# Editing a helical minibinder against a DUF6438 protein

The target was a DUF6438 domain-containing protein from Alphaproteobacteria, possibly just one domain of it.

Target sequence: MSKSFIAALCALMLSACASTSAPAQATASPAATITLFEGGCYYMSSCTTYEITVQANGAYSLNAQSNARTQGLSEGQLGAEAFAAAERALAAANFASLPETMNGSNRSVWDPDVYPCMNHAPGARITRRTGDGAVKAVYWDQGCRSAEMSALIDQLRAAFHYDHLVRPE

The starting design was a 76-residue minibinder: SLAEAERAYKAVSDILNAIYDALSRLDRELFEAEGRGDEERARRLREAIRRVLRVGLRVEKVWFALKELVDAGYRQ

Co-folded model of the target and the binder:
């Protein structure tokens, strides 16, 4: 084997490594998604616990953990309008500007008419991932009342067909 | 008796569920009133939410006491 052949093989290996590294890192930018989680009830033993993630094309994955229409992991298709409706709801709520945690420790930030919070209430988490890879999540302790967050959760439930997919009979 | 404690525990749990349902309805009405600028109704709804929440906090204390009683009864 000549030195020229060995040099050419090493150059090909270096090119393959560079190409492999660059494409693999580029695929770390996932498709846009919206995830809605609700759960964490202590005194409401029939509280529904679930997480649904919806892609821009309407494909969804659902993990129904307790007290839901069905239990466990499922997948399906809601149509692209489901994601689009959820995106409009998040935009209308100014989701990008919401604090990451909405509970008793930061009530003055999101509800200046301070209400006492009920303990052991359910929680909700909304996670939005954009096509460029940016991620924002907001957790809401539902024992701390917020008309804006209640309306947003209702709108996301409607967009994601909660009554059909999640609500127990 | 334990059976009586369990019945009370379940009844109070049902009351807490109803309180959450009422709060959710009031939140929806408040959001709509604020959205249309109906400040008089919004102010009444905020007061209603505060009053219902105060009741809920008191009922929650009773719920904890009943839960402890029921749990203790099952340890015999």

All structures and outcomes here were computed and remain unverified by experiment.

The binder laid two helices across the target's loops and an adjoining helix. From helix 1, Tyr20 sat among the target's Tyr43, Met44, Met118, Ala121 and Pro122, while Asp27 and Arg28 paired with the target's Arg145 and Asp154. Helix 2 followed the target loop from Tyr115 to Asn119. Each round's edits were made on the best design so far, called the template, and judged against it.

## Round 1: E60D

The E60D variant showed improved predicted binding. Glu60, on helix 2, had rested against the target's Asn119 and hydrogen-bonded to its backbone. The shorter aspartate stayed against Asn119 but bonded to His120 instead, and the binder's Arg50 gained a bond to the backbone of the target's Val114. These new bonds may account for the gain. The variant became the template.

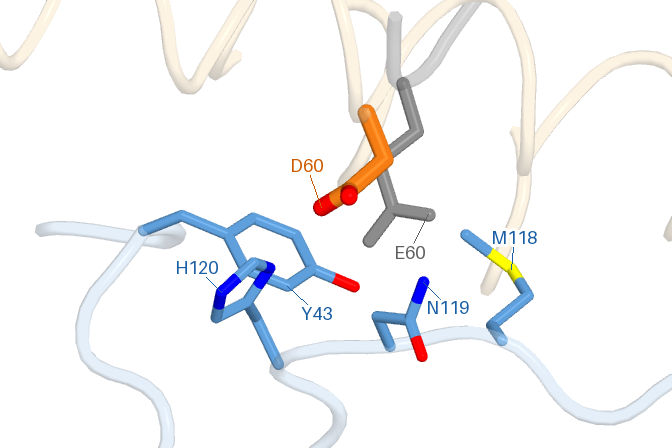
E60D, with the old side chain in gray, the new one in orange, and the target's Tyr43, Met118, Asn119 and His120 in blue. Only one of the repeated predictions is pictured each time, with dashes for its possible hydrogen bonds; the text goes by what most predictions agree on, which may be fewer bonds.

## Round 2: D60I

With D60I applied, the modelled interaction weakened sharply, and no reliable placement emerged. Isoleucine's side chain cannot replace the hydrogen bond from Asp60 to the target's His120, so it probably presented a greasy surface where a polar partner was needed. The template kept Asp60.

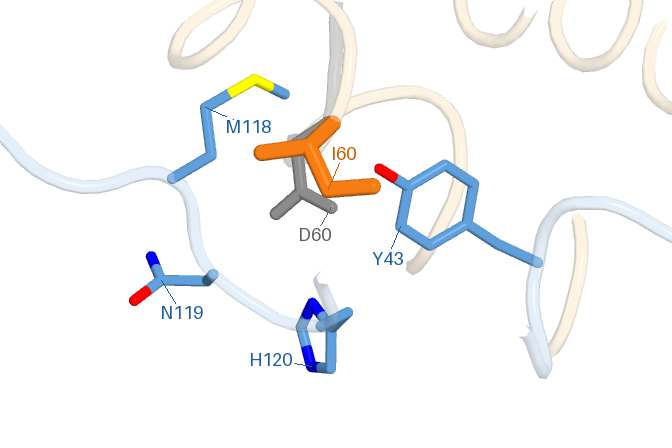
D60I laid onto the earlier design's pose, beside the target's Tyr43, Met118, Asn119 and His120.

## Round 3: S24E and D60E

Predicted affinity after S24E and D60E stood above the template's. The restored Glu60 hydrogen-bonded to the target's Tyr43, Asn119 and the backbone of His120, and lay against Met118. The binder's Phe64 also met His120, although Arg50 lost its bond to Val114. On helix 1, Glu24 only grazed the target's Arg145, as serine had.

Both edits were carried forward, leaving S24E as the sole difference from the start. That suggests Glu24 helped, though its own contacts do not show how.

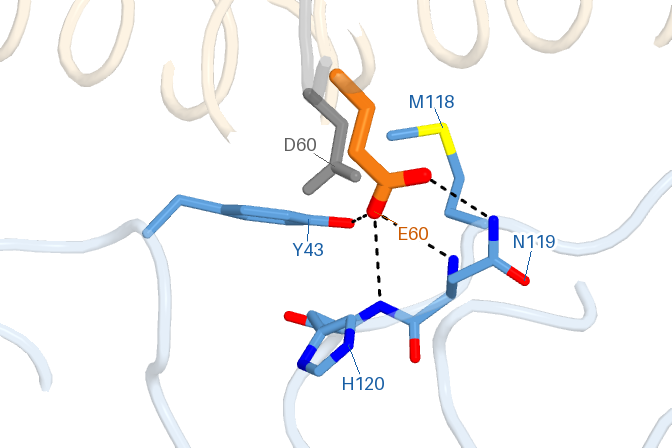
D60E beside the target's Tyr43, Met118, Asn119 and His120.

## Round 4: L30A

With L30A installed, the design was predicted to be a far poorer binder. Leu30, on helix 1, had leaned on the target's Ala147, which alanine could hardly reach. The binder shifted, and its Tyr20, Trp63 and Phe64 lost contact with the target's Met44, Tyr42 and His120, respectively. Leucine seems to have propped up the whole arrangement, and it stayed.

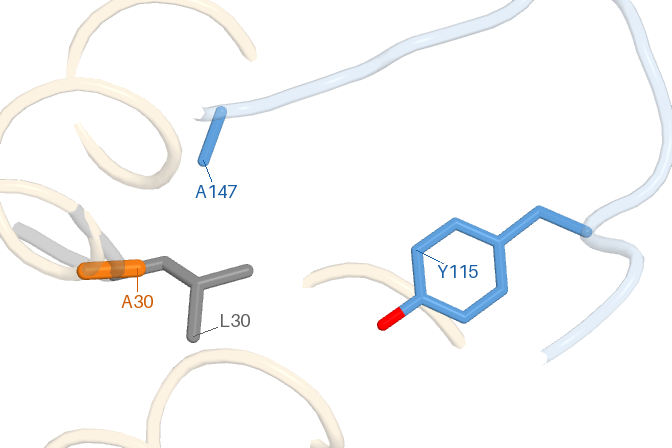
L30A near the target's Tyr115 and Ala147.

## Round 5: W63I

W63I appeared to improve binding in the model. Trp63, on helix 2, had covered the target's Tyr42 and Tyr43, whereas isoleucine touched only Tyr43. On helix 1, Tyr9 now reached Tyr43, and Ser13 settled against the target's Ser45 and bonded to its backbone. Tyr20 let go of Tyr43, and Glu60 lost its bond to the target's His120.

Removing the bulky indole plausibly let helix 1 nestle closer to this loop. The variant became the template.

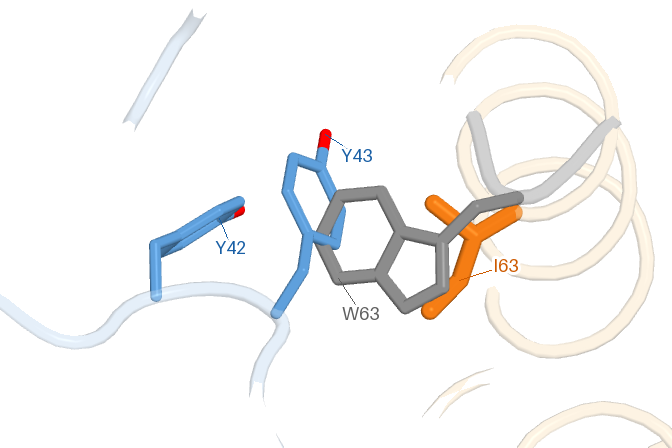
W63I beside the target's Tyr42 and Tyr43.

## Round 6: L30F

The L30F variant showed greatly reduced predicted binding and could not be docked with confidence. An aromatic ring may be too bulky for the space leucine filled against the target's Ala147. Taken with L30A, this suggested a narrow size preference, and Leu30 was retained.

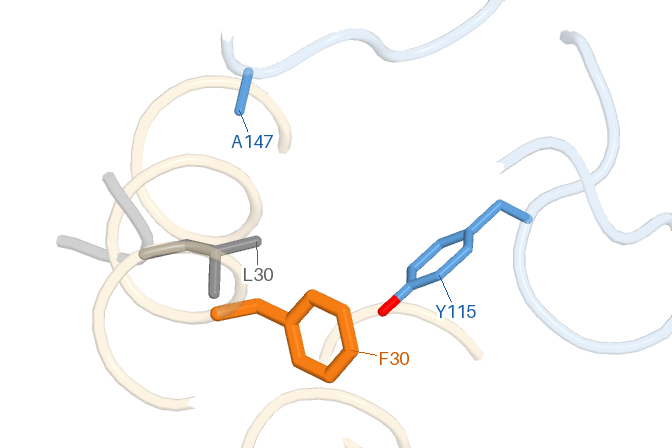
L30F near the target's Tyr115 and Ala147.

## Round 7: R46F

Once R46F was applied, computed binding fell steeply and the binder's position became uncertain. Arg46, on helix 2, had lain against the target's Tyr115. Arginine offers a tyrosine ring both a flexible stalk and a positive charge, and phenylalanine supplies neither, which may explain the loss. The edit was dropped.

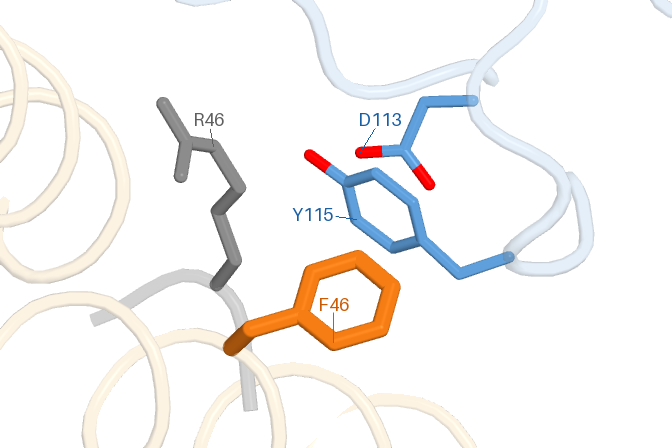
R46F near the target's Asp113 and Tyr115.

## Round 8: D27S

Expected affinity after D27S stood far below the template's, with no trustworthy complex. Asp27, on helix 1, had formed a salt bridge with the target's Arg145, hydrogen-bonded to Ser150 and touched Ala147. Serine can hydrogen-bond but is short and uncharged, so losing the salt bridge was the likely cause. Asp27 stayed.

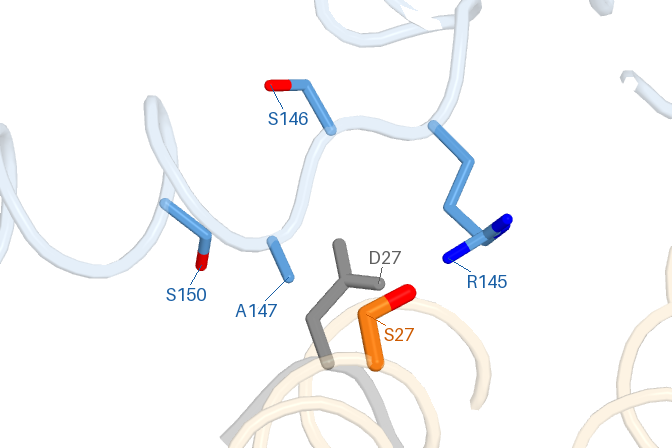
D27S among the target's Arg145, Ser146, Ala147 and Ser150.

## Round 9: Y20R and L23V

Carrying Y20R and L23V on helix 1, the design was modelled as a much inferior binder, without a settled orientation. Tyr20 had covered the target's Met44, Met118, Ala121 and Pro122, a nonpolar patch ill suited to arginine's charge. Leu23 had rested on the target's Arg145, which the shorter valine might not reach. Either edit could have been responsible, and neither was kept.

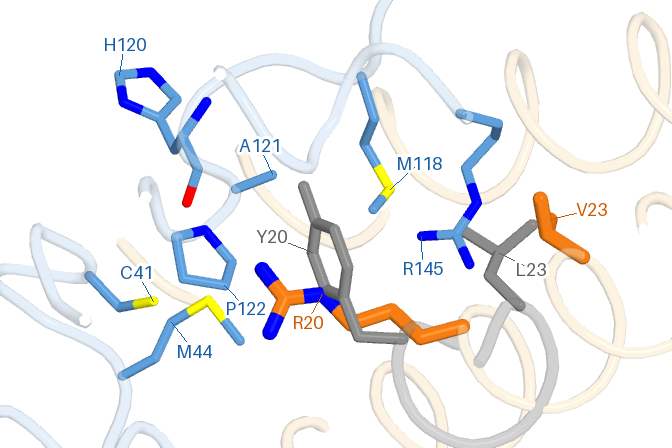
Y20R and L23V near the target's Met44, Met118, Ala121, Pro122 and Arg145.

## Round 10: L53Y

L53Y appeared to impair predicted binding severely, leaving no dependable binding mode. Leu53, on helix 2, had been enclosed by the target's Tyr115, Pro116, Met118 and Arg145. So snug a site probably had no room for a long, rigid ring and its hydroxyl. The template was unchanged.

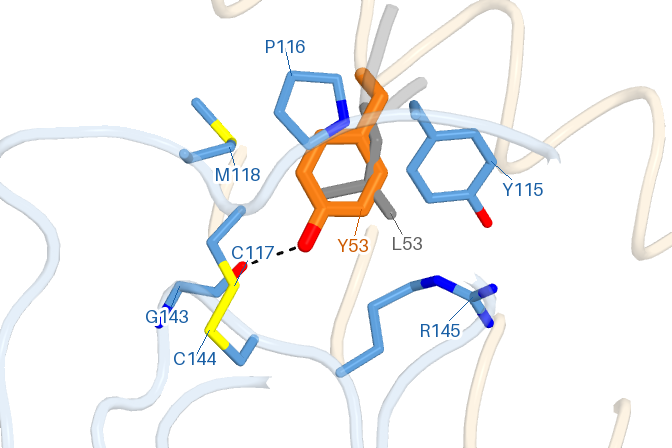
L53Y among the target's Tyr115, Pro116, Met118 and Arg145.

## Round 11: E24R and E60A

The variant with E24R and E60A showed far weaker computed binding and could not be placed reliably. Alanine removed the carboxylate through which Glu60 had bonded to the target's Asn119, while arginine at position 24 put a positive charge near the target's Arg145. The first explanation echoed D60I, but the two effects could not be separated. Both glutamates stayed.

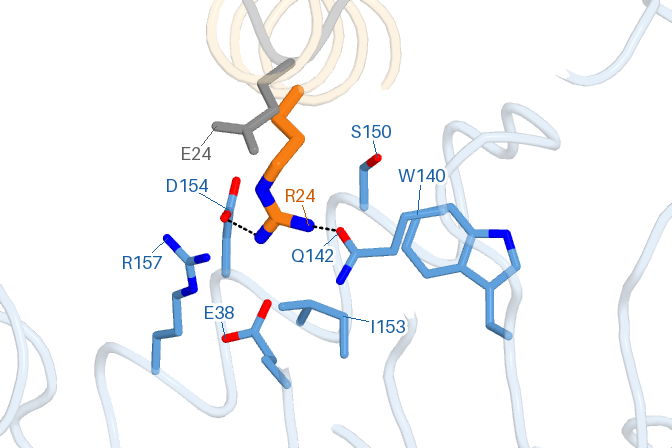
E24R near the target's Gln142, Ser150, Asp154 and Arg157.

## Round 12: Y20N and F64Y

When Y20N and F64Y were applied, the predicted interaction weakened greatly. Asn20 merely brushed the target's Met118 and Pro122, leaving most of tyrosine's patch uncovered. On helix 2, Phe64 had lain against the target's Tyr43 and His120, but Tyr64 only skimmed Asn119 and His120. The binder's Ser13 also lost its backbone bonds to Tyr43 and Ser45.

New contacts from the binder's Leu16 and Glu60 evidently did not compensate. Both edited sites had lost packing, so neither could be blamed alone, and the pair was discarded.

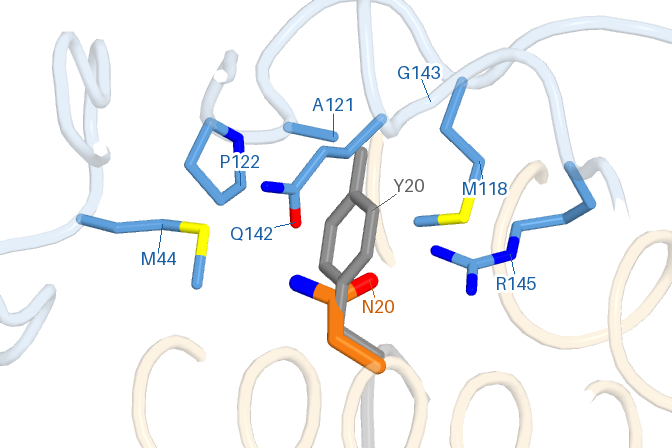
Y20N near the target's Met44, Met118, Ala121 and Pro122.

## Round 13: F31L

Modelled affinity after F31L stood below the template's. Phe31, on helix 1, had spanned Ala147, Glu148 and Ala151 of the target helix, but leucine reached only Ala147. The binder's Leu30 and Arg46 lost their packing and Ser13 lost a bond, although Glu60 regained one to the target's His120. A broad ring seems to cover this shallow surface better, and Phe31 remained.

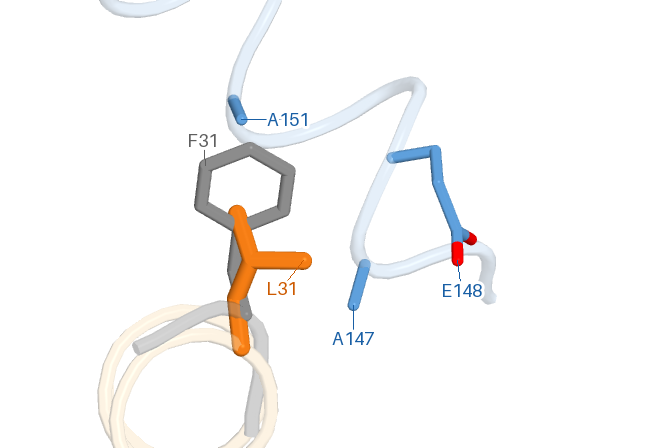
F31L against the target's Ala147, Glu148 and Ala151.

## Round 14: K67I

With K67I installed, the design was predicted to be a roughly equivalent binder. At this helix 2 position, both lysine and isoleucine rested on the target's Tyr43, suggesting that a hydrocarbon surface was enough. Tyr9 lost its contact with that ring, and Arg50 lost a bond to the target's Val114, which it had by then recovered, at no evident cost. The template kept Lys67.

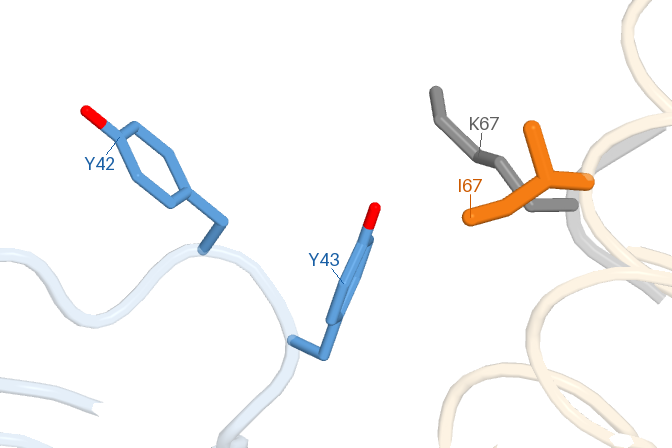
K67I beside the target's Tyr42 and Tyr43.

## Round 15: D27T and L57Y

Together, D27T and L57Y appeared to impair binding badly in the model, which found no convincing fit. Threonine, like serine earlier, could not form a salt bridge with the target's Arg145. Tyrosine may also have crowded the target's Pro116 and Met118, where Leu57 of helix 2 had sat. Losing Asp27 might have been enough alone, so L57Y was hard to judge. Neither edit was adopted.

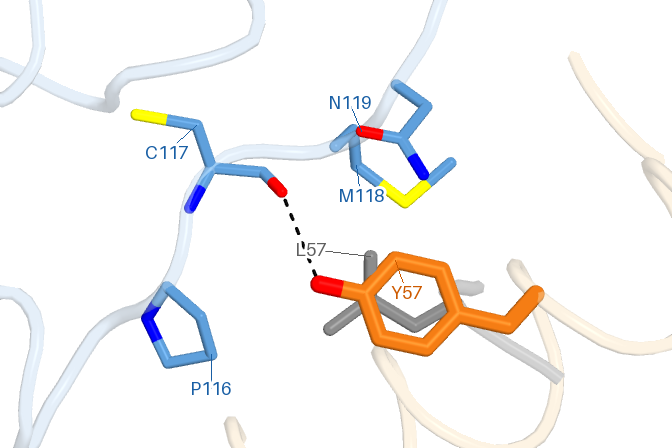
L57Y near the target's Pro116, Cys117, Met118 and Asn119.

## Round 16: L16V and L23R

The variant with L16V and L23R, both on helix 1, showed much reduced predicted binding and no well-defined placement. Valine shortened a side chain that had reached the target's Tyr43 and Met44, and arginine brought a like charge up to the target's Arg145. Either could have been disruptive, and both leucines stayed.

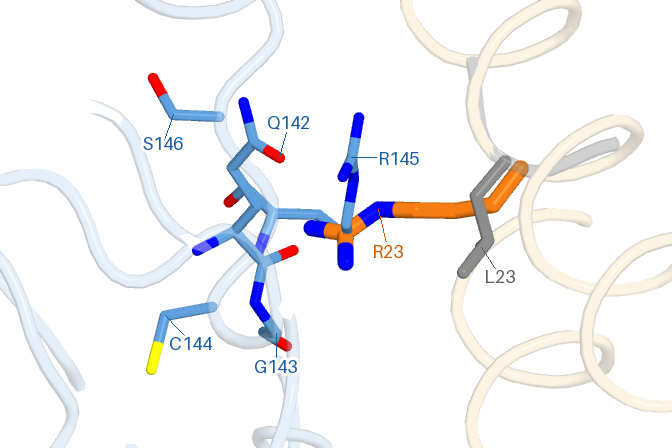
L23R laid onto the earlier design's pose, near the target's Gln142, Gly143, Cys144, Arg145 and Ser146.

## The final design and what the target wants

The best design came from round 5 and differed from the start by S24E and W63I. Its interface was modelled with confidence, and its predicted binding was far better than the starting design's.

Final sequence: SLAEAERAYKAVSDILNAIYDALERLDRELFEAEGRGDEERARRLREAIRRVLRVGLRVEKVIFALKELVDAGYRQ

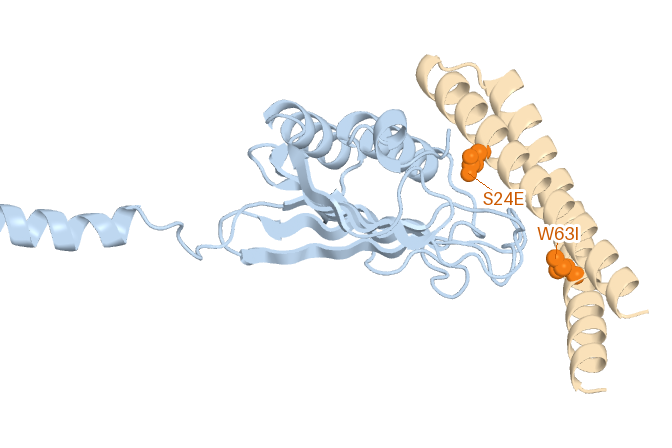
The final complex, with the target in pale blue, the binder in pale orange and the side chains that differ from the start as orange spheres.

On the binder's helix 1, the predictions favored aspartate at 27 to pair with the target's Arg145, leucine at 30 against Ala147, and phenylalanine at 31 across the target helix. Glu24 seemed helpful despite making little contact. Tyr20 on the nonpolar patch, Leu16 and Leu23 also looked worth keeping, though they were changed only in paired edits.

On helix 2, the predictions favored arginine at 46 against the target's Tyr115, leucine at 53 and tentatively at 57 by Pro116 and Met118, and a carboxylate at 60 for Asn119 and His120. Beside the target's Tyr43, isoleucine did better than tryptophan at 63, and Phe64 supplied further packing, while position 67 accepted lysine or isoleucine.

The changes to avoid, by these predictions, were removing the acid at 27 or 60, shrinking 30 or 31, and putting an aromatic ring at 30, 46 or 53. Adding positive charge near the target's Arg145 also looked risky, though it was never tested alone.